# Mutating a minibinder along a strand of a TPA1/OFD1 domain

The starting design was a 73-residue minibinder against the prolyl 3,4-dihydroxylase TPA1/OFD1 N-terminal domain-containing protein of Mitsuaria sp. TWR114.

Target: MRWMADDAFLSRMRELSGDPEINGVFAQATMYSRGNFLTTHDDHVDREDRRIAYVINLTPRWRPDWGGMLHFTAEDGSVLDTFFPHFNSMSLFTVPQRHFVSYVPPFAMAERQAITGWLIAA

Starting design: MQKYLKVEMRRKKSGEFRIDIDFRELTKEEAIAELEAVEGHGQIDPYGYIYRLFIVPADMSFDELVKLLKTVR

Predicted complex (target, then binder):
Amino acid sequence: MRWMADDAFLSRMRELSGDPEINGVFAQATMYSRGNFLTTHDDHVDREDRRIAYVINLTPRWRPDWGGMLHFTAEDGSVLDTFFPHFNSMSLFTVPQRHFVSYVPPFAMAERQAITGWLIAA
Amino acid sequence: MQKYLKVEMRRKKSGEFRIDIDFRELTKEEAIAELEAVEGHGQIDPYGYIYRLFIVPADMSFDELVKLLKTVR
Repeated sequence: MRWMADDAFLSRMRELSGDPEINGVFAQATMYSRGNFLTTHDDHVDREDRRIAYVINLTPRWRPDWGGMLHFTAEDGSVLDTFFPHFNSMSLFTVPQRHFVSYVPPFAMAERQAITGWLIAA
Repeated sequence: MQKYLKVEMRRKKSGEFRIDIDFRELTKEEAIAELEAVEGHGQIDPYGYIYRLFIVPADMSFDELVKLLKTVR
């Protein structure tokens, strides 16, 4: 997925967000296995100027009762959205937004694999 | 045969958004079913997000898709 560092991609993301300061991308491979979770956070980090988060889903087959889903929450704790990790899908969202990754229970039969990261203003 | 992609967007007036692009290709019949089943298209929720569903040609370039999503708001 190297096209994400391409100037054309960054230019499109600046247009989409209205954020002219976006000038880079950070990427990492992520995997949620049985027992994994991530508690509520919003991706804001003082040392990194994260503007857009992305997830490119690579797990061939997933089930909702295997957890590992991205759940967006309001300040009052209400769940606003859930992104199901469909194989060959891409999720994009502006930073900051509160979210968590649900617990992957012991009976899950796969690992949720993705390329994830941020578009940044460095 | 023309194939389609499903794209969902939730956006506030402030510019905050969530977008989900499903690259699983849909037949024309599946695309019509998505359009017929959708609820809440164009409606604002209590938190200020407006939901929109887009069904686009699967061969639409990423550039074209971004332009479409930008122009809606």

All structures and binding effects here were model predictions, and experiments might show otherwise.

The binder's second strand, around Phe17 to Ile21, paired backbone to backbone with the target strand carrying Met90, Leu92 and Thr94. Its second helix lay against the target helix from Phe9 to Ser17, while its loop residue Tyr47 reached the target's Asp76 and Ser78.

## The paired strand and its neighbours

The variant with glutamate in place of Arg18, phenylalanine in place of Ile21 and asparagine in place of Asp22 was predicted to bind far worse than the starting design. It had no reliable pose. Arg18 had formed a salt bridge with the target's Asp81, which glutamate might repel, though the mutations were not separated.

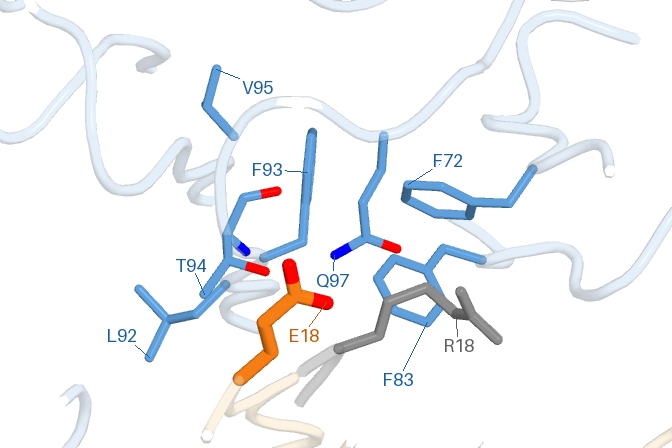
Glutamate in place of Arg18, overlaid on the earlier pose near target Phe72, Phe83 and Gln97, with the old side chain gray, the new orange and target residues blue. Dashes in these pictures mark polar contacts in a single prediction; the text counts only contacts that most of the models share.

Valine in place of Arg10 with isoleucine in place of Val66 left predicted binding about where it was. Position 10 lost its salt bridge to the target's Asp81, while Ile66 added the target's Met13 to its helix contacts. The changes may have offset each other, or mattered little.

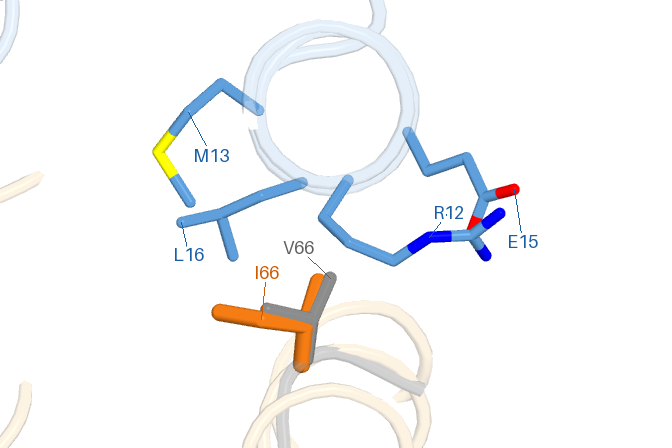
Isoleucine in place of Val66, with target Arg12, Met13 and Leu16.

Tyrosine in place of Arg11, isoleucine in place of Glu16 and threonine in place of Ile21, versus the running best: a large predicted advantage to the running best. No dependable pose emerged. Arg11 had grazed the target's Leu16, Glu16 had rested on its Gln97, and Ile21 had backbone-paired with its Met90; these contacts singled out no cause.

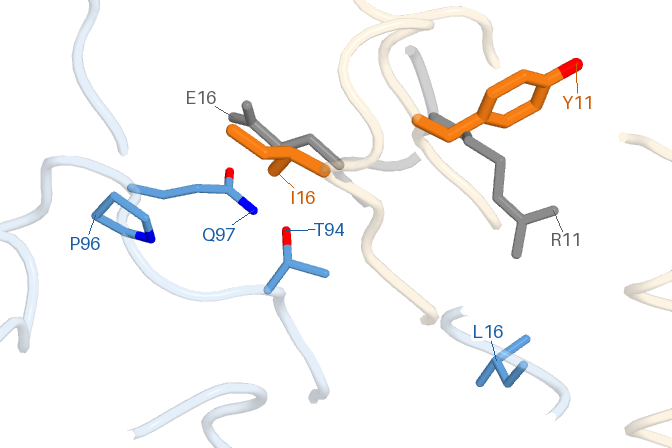
Isoleucine in place of Glu16 and tyrosine in place of Arg11, overlaid on the earlier pose near target Leu16 and Gln97.

With lysine in place of Glu16, the modelled interaction was roughly preserved. Lysine traded contact with the target's Gln97 for a hydrogen bond to its Pro96 backbone, suggesting that either charge was acceptable here. The starting design remained the running best.

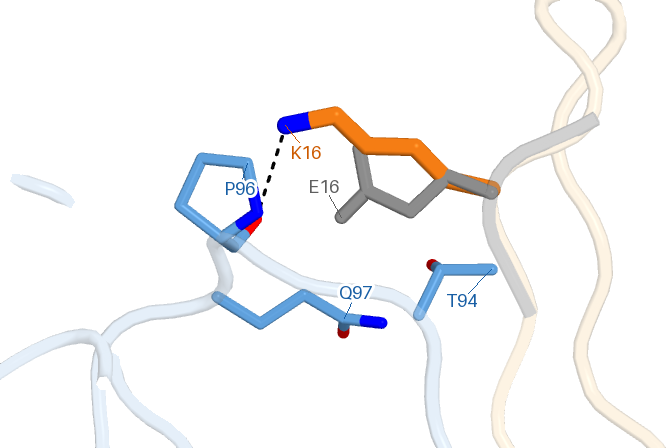
Lysine in place of Glu16, with target Pro96 and Gln97.

With valine in place of Ile19, predicted affinity increased, and this variant became the running best. The shorter side chain left the target's Leu16, while backbone pairing with its Leu92 persisted. The binder's Arg11 now hydrogen-bonded to that leucine 16 backbone, and its Lys70 touched the same residue. Valine, which suits strands, perhaps let its neighbours settle closer.

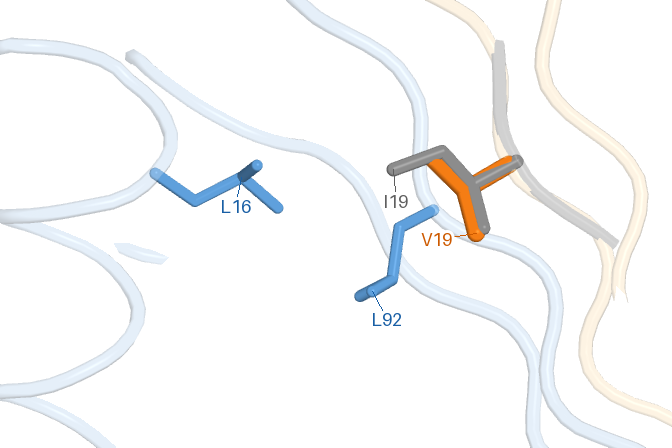
Valine in place of Ile19, with target Leu16 and Leu92.

With leucine in place of Arg18, the complex was expected to form less readily. Leucine still lay against the target's Phe72, Phe83 and Phe93, but lost the salt bridge to its Asp81 and the hydrogen bond to its Gln97. The site apparently wanted arginine's charged tip as well as its hydrocarbon stem.

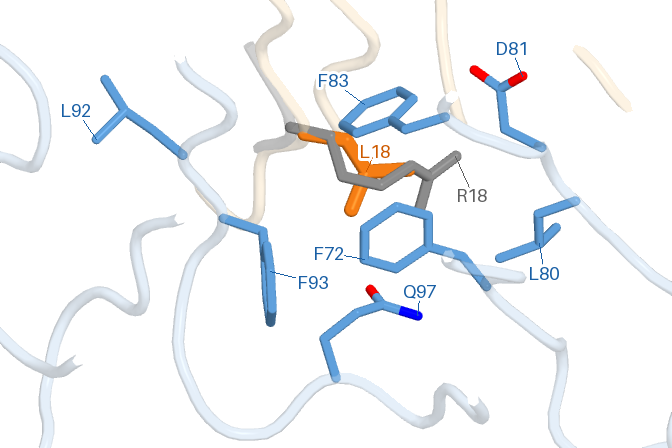
Leucine in place of Arg18, with target Phe72, Asp81, Phe83 and Gln97.

## The strand ends and the helix face

The variant with tyrosine in place of Asp22 and tryptophan in place of Tyr49 looked like a better binder in the model, and both mutations were carried forward. Both old residues had only brushed the target. Tyr22 now lay on the target's His86 and Ser89, and Trp49 on its Gln97. Larger rings plausibly filled gaps, though their separate contributions were unknown.

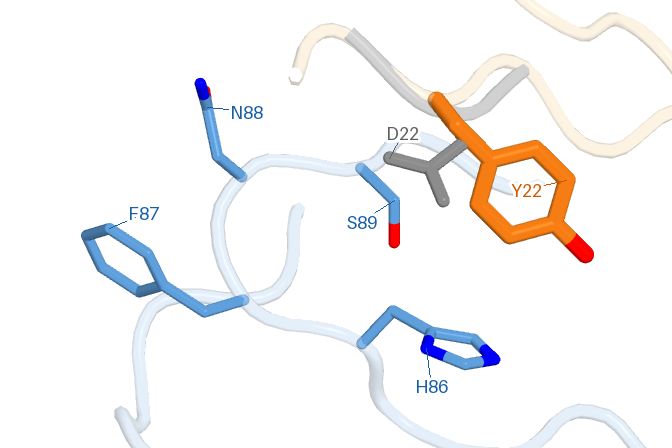
Tyrosine in place of Asp22, with target His86 and Ser89.

Leucine in place of Phe17, aspartate in place of Val19 and serine in place of Phe23 shifted predicted binding sharply for the worse. The model could not place this variant confidently. All the replaced residues had been nonpolar contacts along the pairing, and a charge beside the target's Leu92 may have been costly.

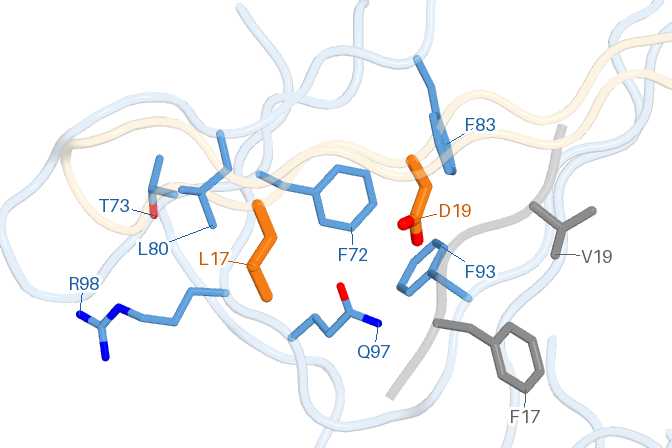
Leucine in place of Phe17 and aspartate in place of Val19, overlaid on the earlier pose near target Phe72, Phe83 and Phe93.

Methionine in place of Phe62, versus the running best: a predicted tie, so it was not kept. The ring had touched Trp3, Phe9, Arg12 and Met13 of the target, whereas methionine retained only Arg12. That broad aromatic contact seemed dispensable.

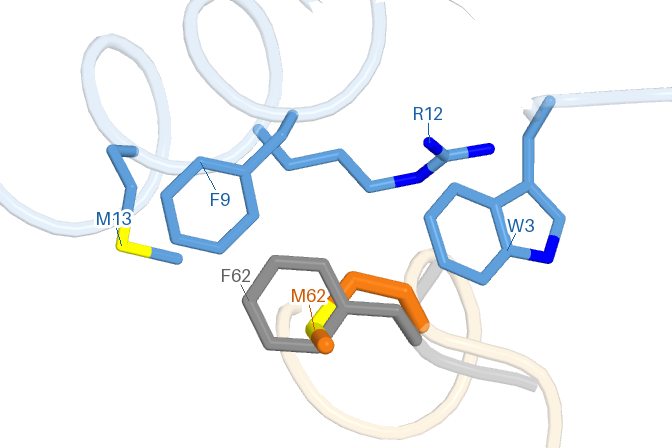
Methionine in place of Phe62, with target Trp3, Phe9, Arg12 and Met13.

With alanine in place of Val19, tyrosine in place of Trp49 and leucine in place of Lys70, the modelled interaction was weakened. Alanine kept the backbone pairing but lost side-chain contact with the target's Leu92. Tyr49 touched the target's Leu80 instead of Gln97, and Leu70 gave up a salt bridge with its Glu15. Any of these could have contributed.

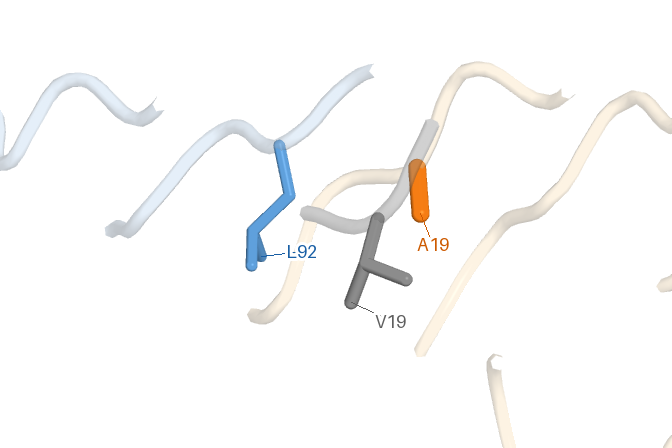
Alanine in place of Val19, with target Leu92.

With tyrosine in place of Phe17, phenylalanine in place of Tyr22 and glutamate in place of Lys70, predicted affinity fell steeply. Tyr17 lost contact with the target's Leu16, and Phe22 with its Ser89. Glu70 replaced the salt bridge to the target's Glu15 with a like charge, a plausible but unisolated penalty.

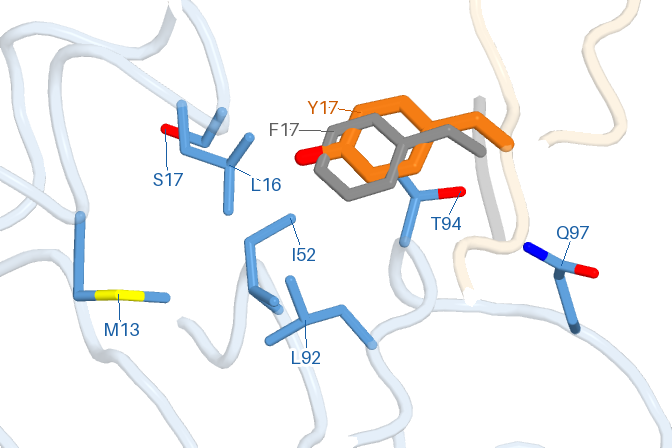
Tyrosine in place of Phe17, with target Leu16, Ser17, Ile52 and Thr94.

With alanine in place of Arg18, methionine in place of Ile21 and glutamate in place of Phe62, the complex was expected to form far less readily. Its pose was unresolved. Alanine could supply neither arginine's charge nor its reach, and glutamate brought charge to a largely nonpolar patch; both may have hurt.

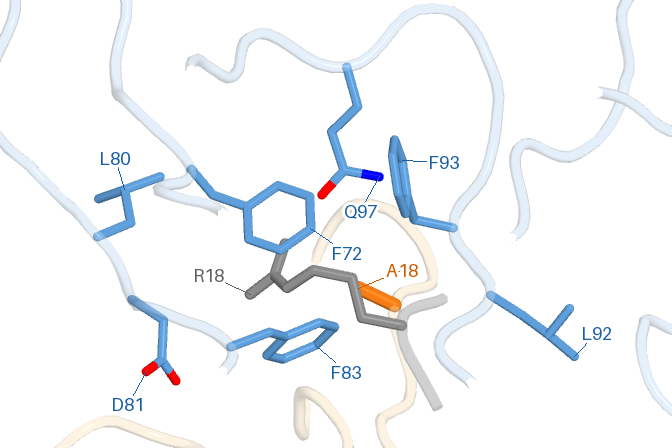
Alanine in place of Arg18, with target Phe72, Asp81, Phe83 and Gln97.

## The loop, the strand and the helix

The variant with leucine in place of Tyr47 and threonine in place of Trp49 looked like a much worse binder in the model. Neither new residue held steady contact. Tyr47's hydrogen bonds to the target's Asp76 and Ser78 disappeared, as did Trp49's contact with its Gln97. The smaller side chains probably could not span the gap.

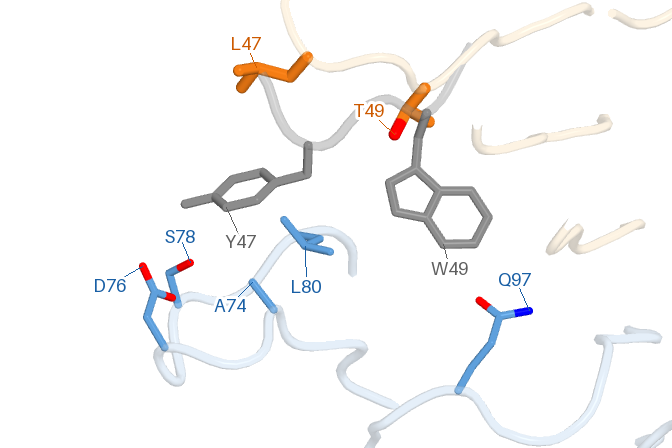
Leucine in place of Tyr47 and threonine in place of Trp49, with target Asp76, Ser78 and Gln97.

Methionine in place of Phe17 with phenylalanine in place of Trp49 shifted predicted binding very unfavourably. Met17 kept the contacts of Phe17, while Phe49 only skimmed the target's Leu80 and Gln97, and the binder's Tyr47 lost packing against the target's Asp76. These modest changes did not explain so large a drop.

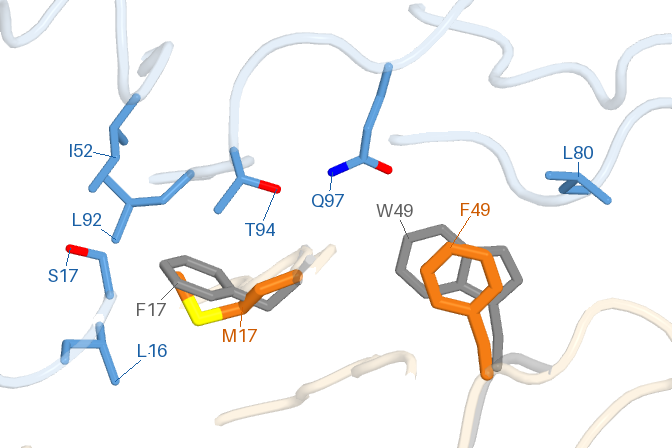
Methionine in place of Phe17 and phenylalanine in place of Trp49, with target Leu16, Thr94 and Gln97.

Proline in place of Glu16 and asparagine in place of Phe23, versus the running best: a wide predicted advantage to the running best. Asn23 still touched the target's Asn88, but lost the backbone bond to it and the contacts with its Trp3, Ser89 and Met90. Proline, lacking a backbone NH, may also have disturbed the strand.

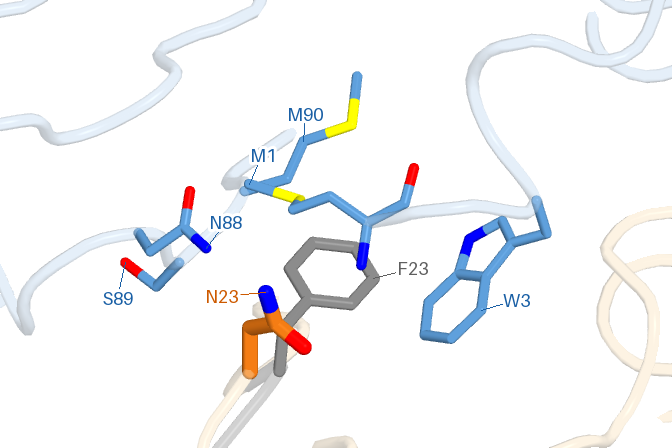
Asparagine in place of Phe23, with target Trp3, Asn88, Ser89 and Met90.

With threonine in place of Asp20, asparagine in place of His41 and methionine in place of Phe62, the modelled interaction was strengthened, and all were carried forward. Thr20 kept the hydrogen bond to the target's Ser91 but left its Phe83. Position 41 made no steady contact before or after, and Met62 touched the target's Phe9 and Arg12. Methionine alone had tied, pointing to the other mutations or the combination. Threonine's preference for strands might have helped, but the contacts did not explain the gain.

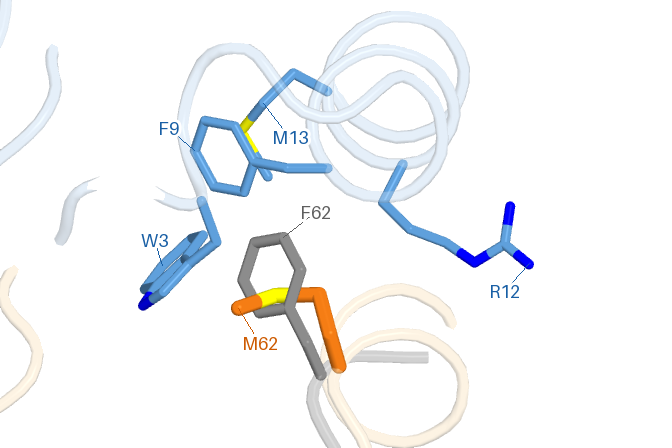
Methionine in place of Phe62, with target Trp3, Phe9, Arg12 and Met13.

## What the target wants

The best design carried Val19, Thr20, Tyr22, Asn41, Trp49 and Met62, and was predicted to bind far better than the start.

Final design: MQKYLKVEMRRKKSGEFRVTIYFRELTKEEAIAELEAVEGNGQIDPYGWIYRLFIVPADMSMDELVKLLKTVR

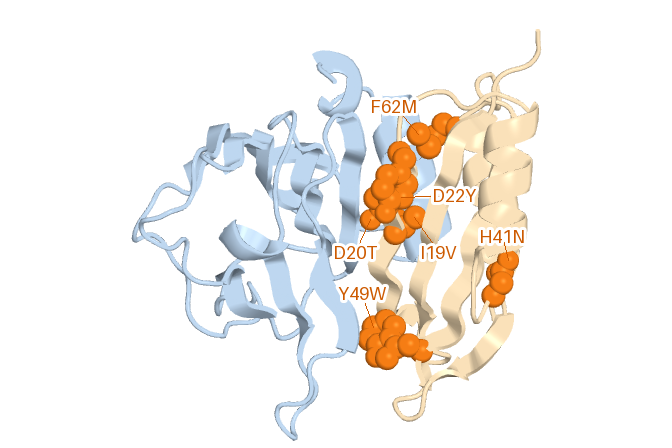
The final complex, with the target pale blue, the binder pale orange and side chains differing from the start as orange spheres.

The predictions favoured a binder strand, from position 17 to 23, paired with the target from Thr94 to Asn88. Single mutations gave the clearest guidance: arginine at 18, lying over the target's phenylalanines and reaching its Asp81, and valine rather than isoleucine at 19. Position 16 accepted either charge, and 62 accepted phenylalanine or methionine.

Combined mutations suggested, less firmly, phenylalanine at 17 and 23, isoleucine at 21, threonine at 20 and tyrosine at 22. They also favoured Tyr47 facing the target's Asp76 and Ser78, Trp49 against its Gln97, and Lys70 opposite its Glu15. The predictions argued against removing the charge at 18 and, more tentatively, against acidic residues at 19, 62 or 70, small polar residues at 23, and smaller side chains at 47 and 49.